# Helix by Helix: A Minibinder Against a DUF3313 Domain Protein

## The target and its site

What is the target? It is a DUF3313 domain-containing protein from Hyphomonadaceae, and the sequence shown may be one domain of it.

Target sequence: MKHILLAAATLALAPIAQAGEIHISFSEELNEKIADDYGERERERLVDELTEDLMREFAPILSSVGDVNVVIEDARPNRPTFEQMTEQSLSFESISIGGAEMTGEVFSLSGELIASEEYDYFSHDITDSVGRATWSDARRAFSRFATRFADTTEEAMSASSTDEVGR

What is the binder? It is a minibinder of 86 residues, and its starting design is the first baseline.

Starting design: SEEKEEARKELMELDEKLKKKYKEQGDMLLHEVFDFGYDSMKKNGGRLSKKVREVLIKSLEYLEKYYKGEKKSNIEKALKLLEILQ

Backbone model:
């Protein structure tokens, strides 16, 4: 019952992780929106876009961290998804305020939490941006989140390194 | 029919070419429409359902109003192929 067993079970359940793996998941609410409204096609698109941004921003430190776990809490399209257009008869012309909300946690190579980040961005209004694609504002939110999360992680790693030297 | 089969093959080739081209150019609106058309045909043995075909036509007709030159010409080519498939 003691968590010496929990610590041992943690080590047994999470063998030494490979450096630099990025894992993206969705909140329960967004999973339901994708399955019931946006369409399953959008799941892979959102994951691919966010993964690309995270890989770019974490590249300098990816070999120095373990798992990078990100949850997309919400995402809203600037235009109807094609599933919405085919199944709900929504118009391609229907522009809306889009964006996304993410939370992230990054762990050390030994499995300890290094840093966390939360970020959301939704556009202020519908401007005359006629060129916005389905996930344009979500992609902007992803890019900003990835930058902030990597910066927060680097700051946390630097602070921890300074403490060790000062001991 | 033979005419429809030829149009499906030509449309799939066109969509594949244009989705890549417009992604490279950063035109995400055109990219998305051609990508949807290509993906739909690839997943459905080269065919398009009536719903998907209608959505593609409406989307391309909307975009045609705002594009000029080569982009407009490519939209018109896709629309002609989709019309044959109706």
């Amino acid at each position: 019952m003691k968590h010496i067993l929990l610590a041992a079970a943690t080590l047994a359940l999470a063998p030494i992780a490979q450096a630099g793996e990025i894992h993206i998941s969705f909140s329960e609410e967004l999973n339901e929106k994708i399955a019931d409204d946006y369409g399953e096609r959008e799941r892979e698109r959102l994951v691919d876009e966010l993964t690309e941004d995270l890989m770019r921003e974490f590249a300098p430190i990816l070999s120095s961290v373990g798992d990078v776990n990100v949850v997309i809490e919400d995402a809203r399209p600037n235009r109807p998804t094609f599933e919405q257009m085919t199944e709900q008869s929504l118009s391609f012309e229907s522009i809306s305020i889009g964006g996304a909300e993410m939370t992230g946690e990054v762990f050390s190579l030994s499995g300890e939490l290094i840093a966390s980040e939360e970020y959301d961005y939704f556009s202020h209004d519908i401007t005359d941006s006629v060129g916005r694609a389905t996930w344009s504002d979500a992609r902007r939110a992803f890019s900003r989140f990835a930058t902030r999360f990597a910066d927060t992680t680097e700051e946390a790693m630097s602070a921890s390194s300074t403490d060790e030297v000062g001991r | 029919s033979e005419e429809k089969e030829e149009a499906r093959k030509e449309l799939m080739e066109l969509d594949e070419k244009l989705k890549k081209k417009y992604k490279e150019q950063g035109d995400m609106l055109l990219h998305e429409v051609f990508d949807f058309g290509y993906d739909s045909m690839k997943k459905n043995g080269g065919r398009l359902s009536k719903k998907v075909r209608e959505v593609l036509i409406k989307s391309l007709e909307y975009l045609e109003k705002y594009y000029k030159g080569e982009k407009k010409s490519n939209i018109e080519k896709a629309l002609k192929l989709l019309e044959i498939l109706q």

Where do they meet? The target offers a helix carrying R41, R45 and E49, a second with F82, M85, T86 and E87, and further helical residues S129, V130, G131 and R139. Loops add R79, F92, E93, R132, A133 and T134. The site thus mixes exposed arginines with greasy patches around F82 and F92. The binder meets it with its helices 2 and 3.

How firm is all this? Structures and outcomes alike are computed by a structural model, not measured: they are likely, but nobody has verified them.

## Helix 3's outer face and the R45 contact

What does E61K do, on the binder's helix 3? It makes almost no difference to predicted affinity, so the baseline is kept. Neither the old glutamate nor the new lysine has a steady contact with the target. That probably explains why even a reversal of charge counts for little here.

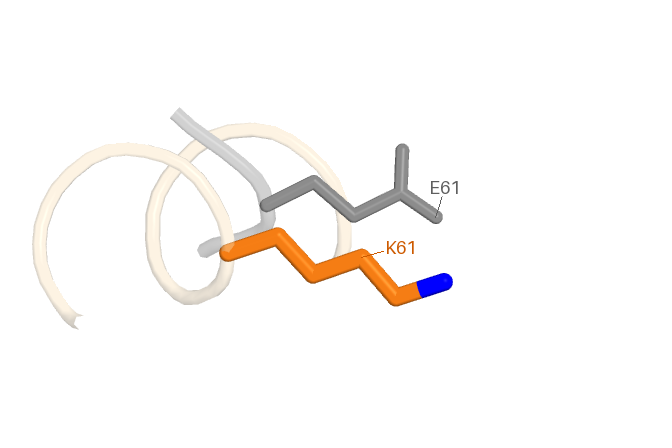
Close-up of E61K, with the old side chain in gray and the new one in orange; no target residue is close enough to be drawn. The close-ups each come from a single predicted structure, whose polar contacts are dashed; a bond that most other predictions lack is treated as absent in the text.

What does E32H do, on the binder's helix 2? It is expected to hurt binding, and the baseline stays. E32 forms a salt bridge with the target's R45, touches A133 and T134, and hydrogen-bonds to T134, including its backbone. H32 keeps only a packing contact with R45, and the binder's V33 loses its contact with F92. The likely reason is charge: histidine is a poor substitute for an acid facing an arginine.

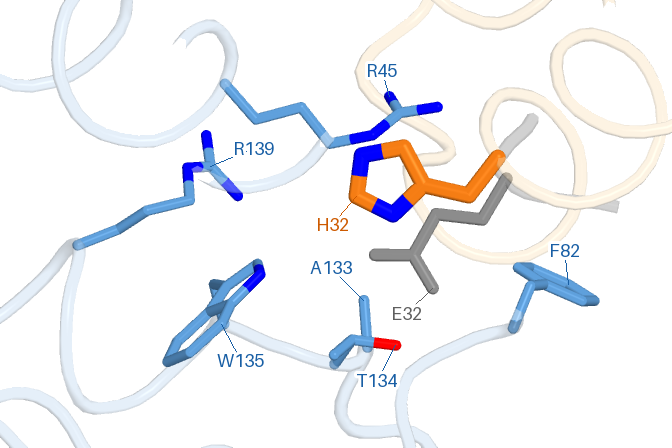
Close-up of E32H, with the target's R45, F82, A133, T134, W135 and R139.

## The F92 and F82 patches

How does L63I fare, on the binder's helix 3? By the score it is level with the baseline, which is not replaced. Both L63 and I63 lie against the target's F92. The binder's L29 loses its touch on G131, and V33 its touch on F92, without visible cost. The two side chains are similar in size and greasiness, which may be why they are interchangeable.

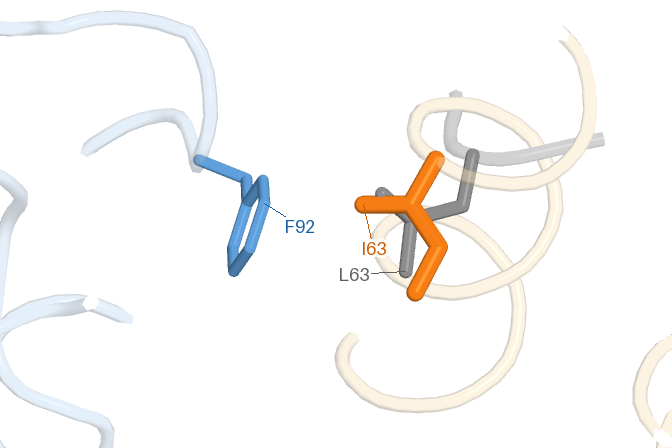
Close-up of L63I, with the target's F92.

And Y62F, one turn earlier on the same helix? Predicted affinity hardly moves, and the baseline remains. Y62 rests against the target's F92 and E93, and F62 does the same. The mutation removes only a hydroxyl, so the ring is probably what matters in this contact.

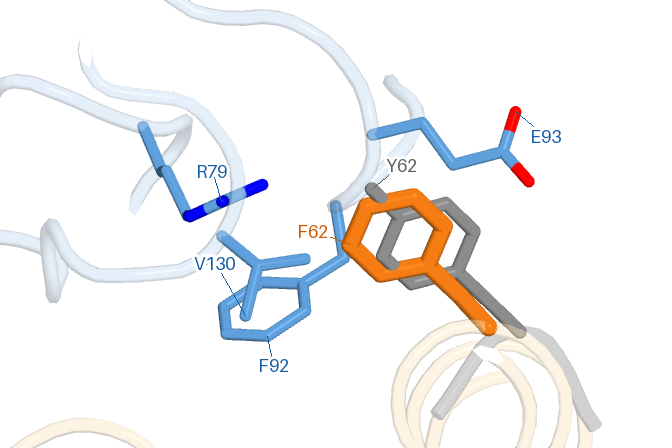
Close-up of Y62F, with the target's R79, F92, E93 and V130.

What follows from V55Y, where helix 3 faces the target's F82? Nothing much: the two designs are close to equal by the score, and V55 is retained. V55 touches F82, M85 and T86; Y55 keeps the first two, while the binder's V52 gains F82. V33 loses F92, and D35 and D39 both lose their salt bridges with the target's R41. Tyrosine's larger surface may offset some of that, but the contacts don't settle why the result is so even.

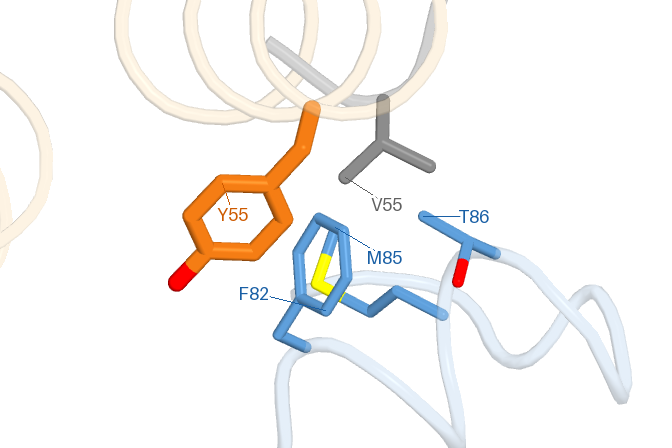
Close-up of V55Y, with the target's F82, M85 and T86.

## From R139 to V130

What does M28Y do, on helix 2 beside the target's R139? It is expected to help, and it becomes part of the new baseline. The listed contact is the same before and after: M28 and then Y28 both lie against R139. The gain may come from the aromatic ring, since such rings often sit well beside an arginine's positive charge.

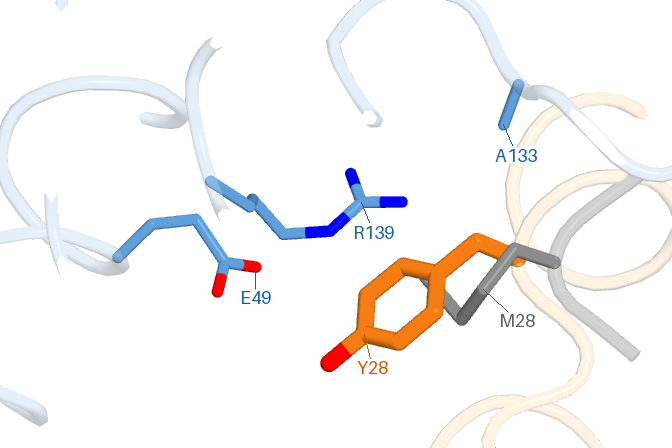
Close-up of M28Y, with the target's E49, A133 and R139.

What about Y66W, toward the end of the binder's helix 3? Predicted affinity falls sharply, and Y28 carries on without it. Y66 has no steady contact with the target in this baseline, and with W66 the model no longer settles on a trustworthy arrangement of the complex. Tryptophan's extra bulk may be hard to fit, though the contacts cannot show this.

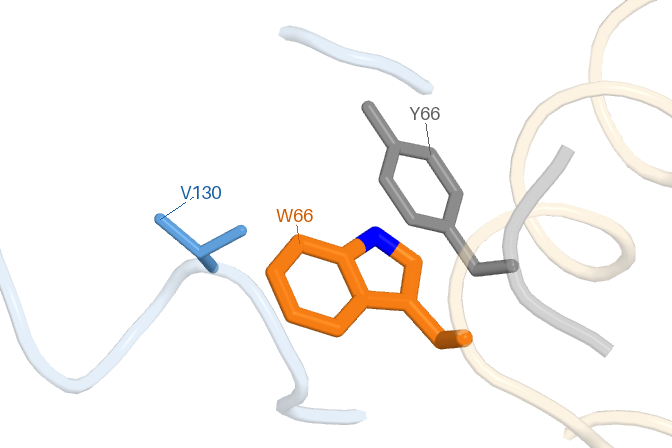
Close-up of Y66W, with the target's V130.

## The E93 edge and the G131 to A133 stretch

How does Y62D compare, back at the contact with the target's F92 and E93? It is inferior by the score, and the baseline keeps Y62. D62 loses F92 and is left against E93, another acid. Two negative charges close together, with no ring to cover F92, probably account for the loss.

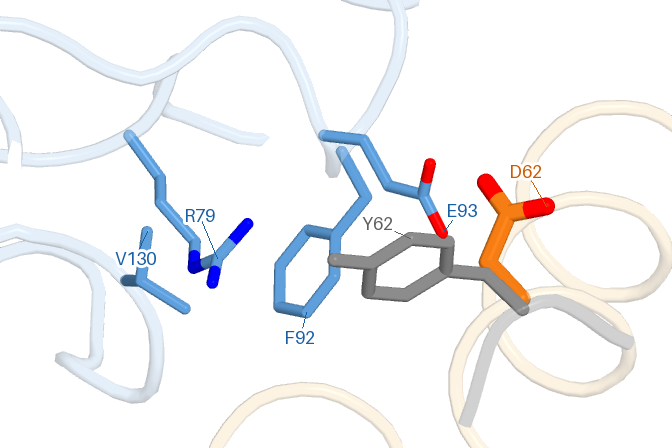
Close-up of Y62D, with the target's R79, F92, E93 and V130.

What does L29V do, on helix 2 near the target's G131? It is superior by the score and joins the baseline, alongside Y28. L29 reaches R79, F92, G131, R132 and A133; V29 keeps only the last three, while the binder's K51 gains T86. Fewer contacts with a better outcome suggest that the smaller side chain fits this spot more comfortably.

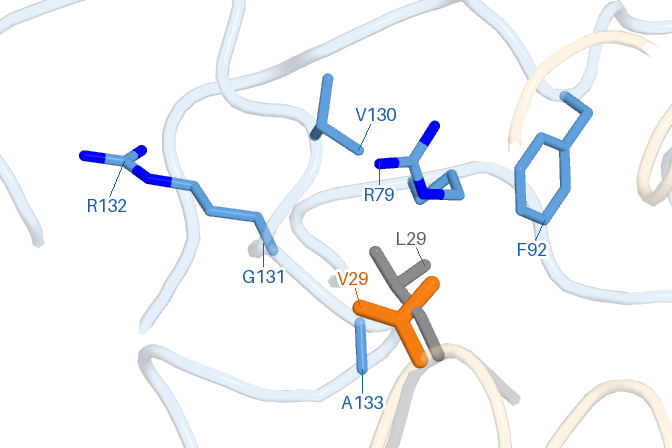
Close-up of L29V, with the target's R79, F92, V130, G131, R132 and A133.

## S59 at F92 and residue 32 at R45

What happens with S59A, where helix 3 passes the target's F92? The mutation is expected to hurt badly, and S59 stays. The serine touches F92, whereas the A59 design gives no dependable complex from which to read contacts. Only a hydroxyl is removed, so the size of the drop is hard to explain from the interface.

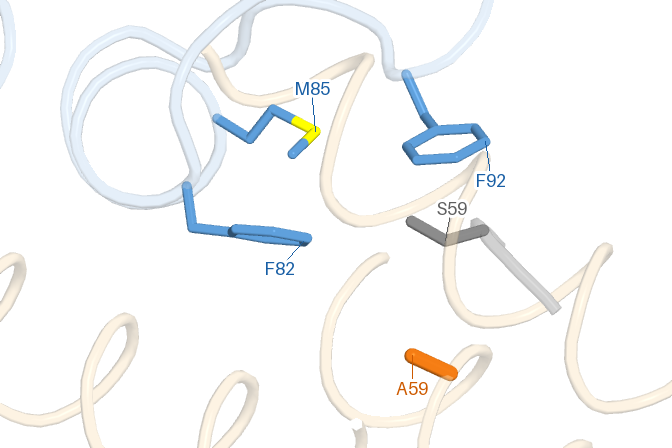
Close-up of S59A, with the variant laid onto the earlier design's pose and the target's F82, M85 and F92.

And E32D, a second mutation at the residue facing the target's R45? Predicted affinity rises, so D32 enters the baseline with Y28 and V29. In this baseline E32 bridges to R45, touches F82, A133 and T134, and hydrogen-bonds to T134 and its backbone. D32 keeps only the salt bridge; the binder's V33 gains F82, and K51 loses T86. Together with E32H, this suggests that the negative charge matters most, and that a shorter acid can carry it.

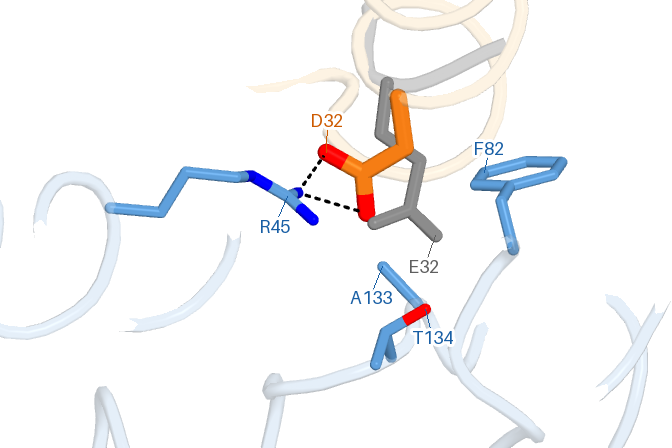
Close-up of E32D, with the target's R45, F82, A133 and T134.

What does S59N do, at the same serine on helix 3? It is far inferior by the score, and the baseline is unchanged. N59 still touches the target's F92, but the binder's V33 no longer does. Asparagine is bulkier than serine and may crowd the spot, yet alanine, which is smaller, fares badly too. Size alone therefore doesn't explain this position.

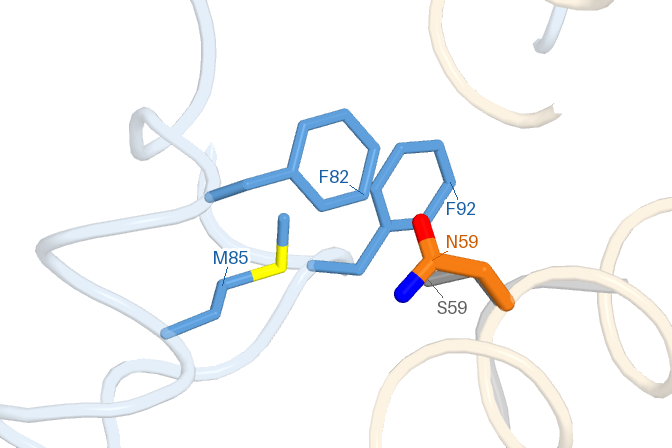
Close-up of S59N, with the target's F82, M85 and F92.

## Helix 1 and the E93 edge

What does D15F do, on the binder's helix 1? It lowers predicted affinity, and D15 remains. Neither side chain has a steady contact with the target, so the interface doesn't explain the drop. Replacing a charged residue with a greasy one may instead disturb the binder itself.

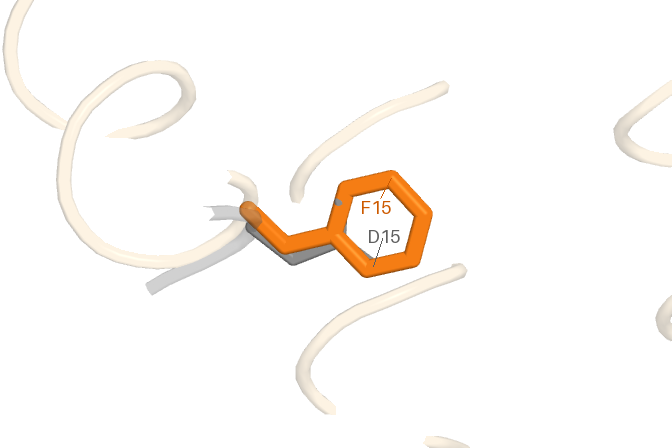
Close-up of D15F; no target residue is close enough to be drawn.

How does Y62W do, at the tyrosine beside the target's F92 and E93? It is expected to hurt, so Y62 keeps its place. W62 holds both contacts, adds V130 and gains a hydrogen bond to E93. On paper that is a richer interface, so the contacts don't explain the result; tryptophan's greater bulk may carry a cost they don't show.

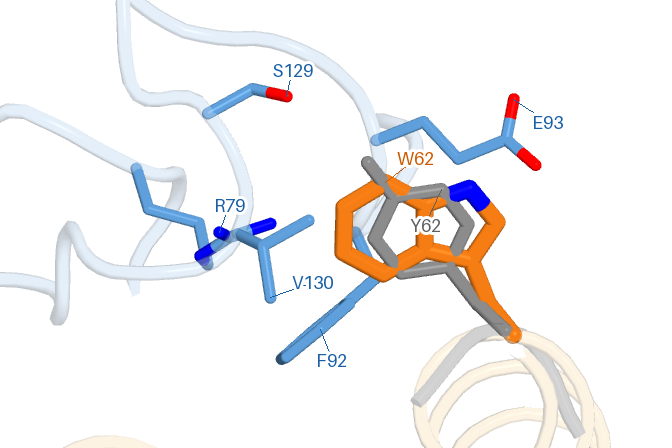
Close-up of Y62W, with the target's R79, F92, E93, S129 and V130.

## The R41 and F82 side

What does D39M do, on helix 2 at the target's R41? Predicted affinity falls, and the baseline holds. D39 forms a salt bridge with R41; M39 has only a marginal contact with it, and the binder's F36 loses R41 as well. Methionine has no charge to offer an arginine, which is the probable reason.

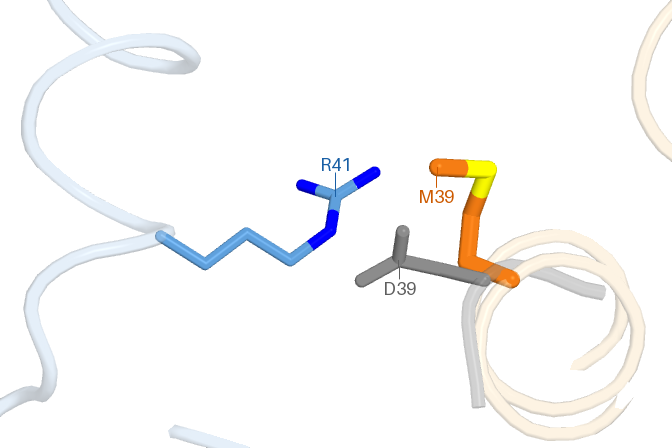
Close-up of D39M, with the target's R41.

And F36V, one turn earlier on helix 2? It is much the weaker design by the score, and F36 stays. F36 spans the target's R41, F82 and T86, while V36 reaches only F82. The binder's V33 also loses F82, though K51 gains T86 and V52 gains F82. Valine is probably too small to fill the space that the phenylalanine ring covers.

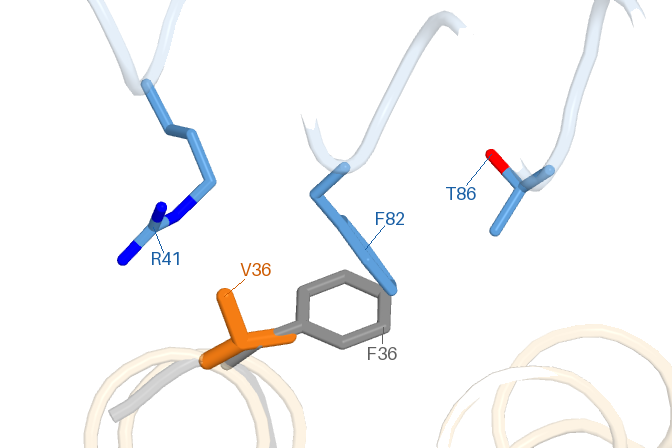
Close-up of F36V, with the target's R41, F82 and T86.

## What this target wants from a binder

Which design comes out on top? It is the start with M28Y/L29V/E32D, and it is predicted to be far superior to that start.

Final design: SEEKEEARKELMELDEKLKKKYKEQGDYVLHDVFDFGYDSMKKNGGRLSKKVREVLIKSLEYLEKYYKGEKKSNIEKALKLLEILQ

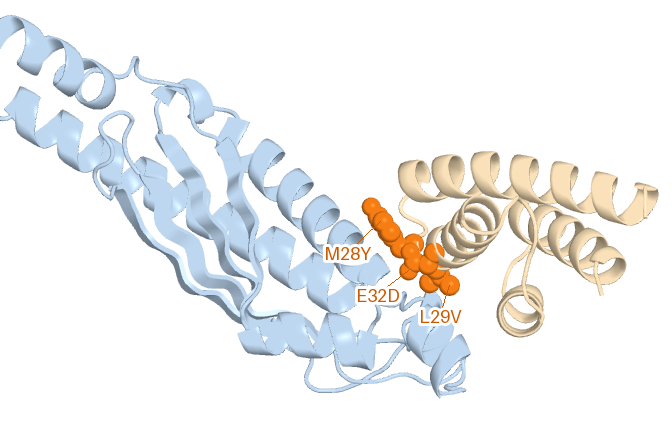
The whole final complex, with the target in pale blue, the binder in pale orange, and the side chains that differ from the start as orange spheres.

Which positions carry the interface? On helix 2, the predictions favor an acid at 32 for the target's R45, with aspartate ahead of glutamate and histidine behind both. They favor D39 over methionine at R41, although V55Y loses the modelled R41 bridges without a clear penalty. D35 also bridges R41 but is never tested. A large aromatic at 36 is favored over valine, tyrosine over methionine at 28 beside R139, and valine over leucine at 29 near G131.

What does helix 3 need? Position 62 favors a tyrosine or phenylalanine ring against F92. Position 63 accepts leucine or isoleucine, and 55 accepts valine or tyrosine. S59 is best left alone, for reasons that remain unclear.

What should be avoided? The predictions speak against an acid beside E93, tryptophan at 62 or 66, and the loss of charge opposite R45 or R41. They also warn that a residue away from the target, such as D15, can still matter, while E61 appears free to vary.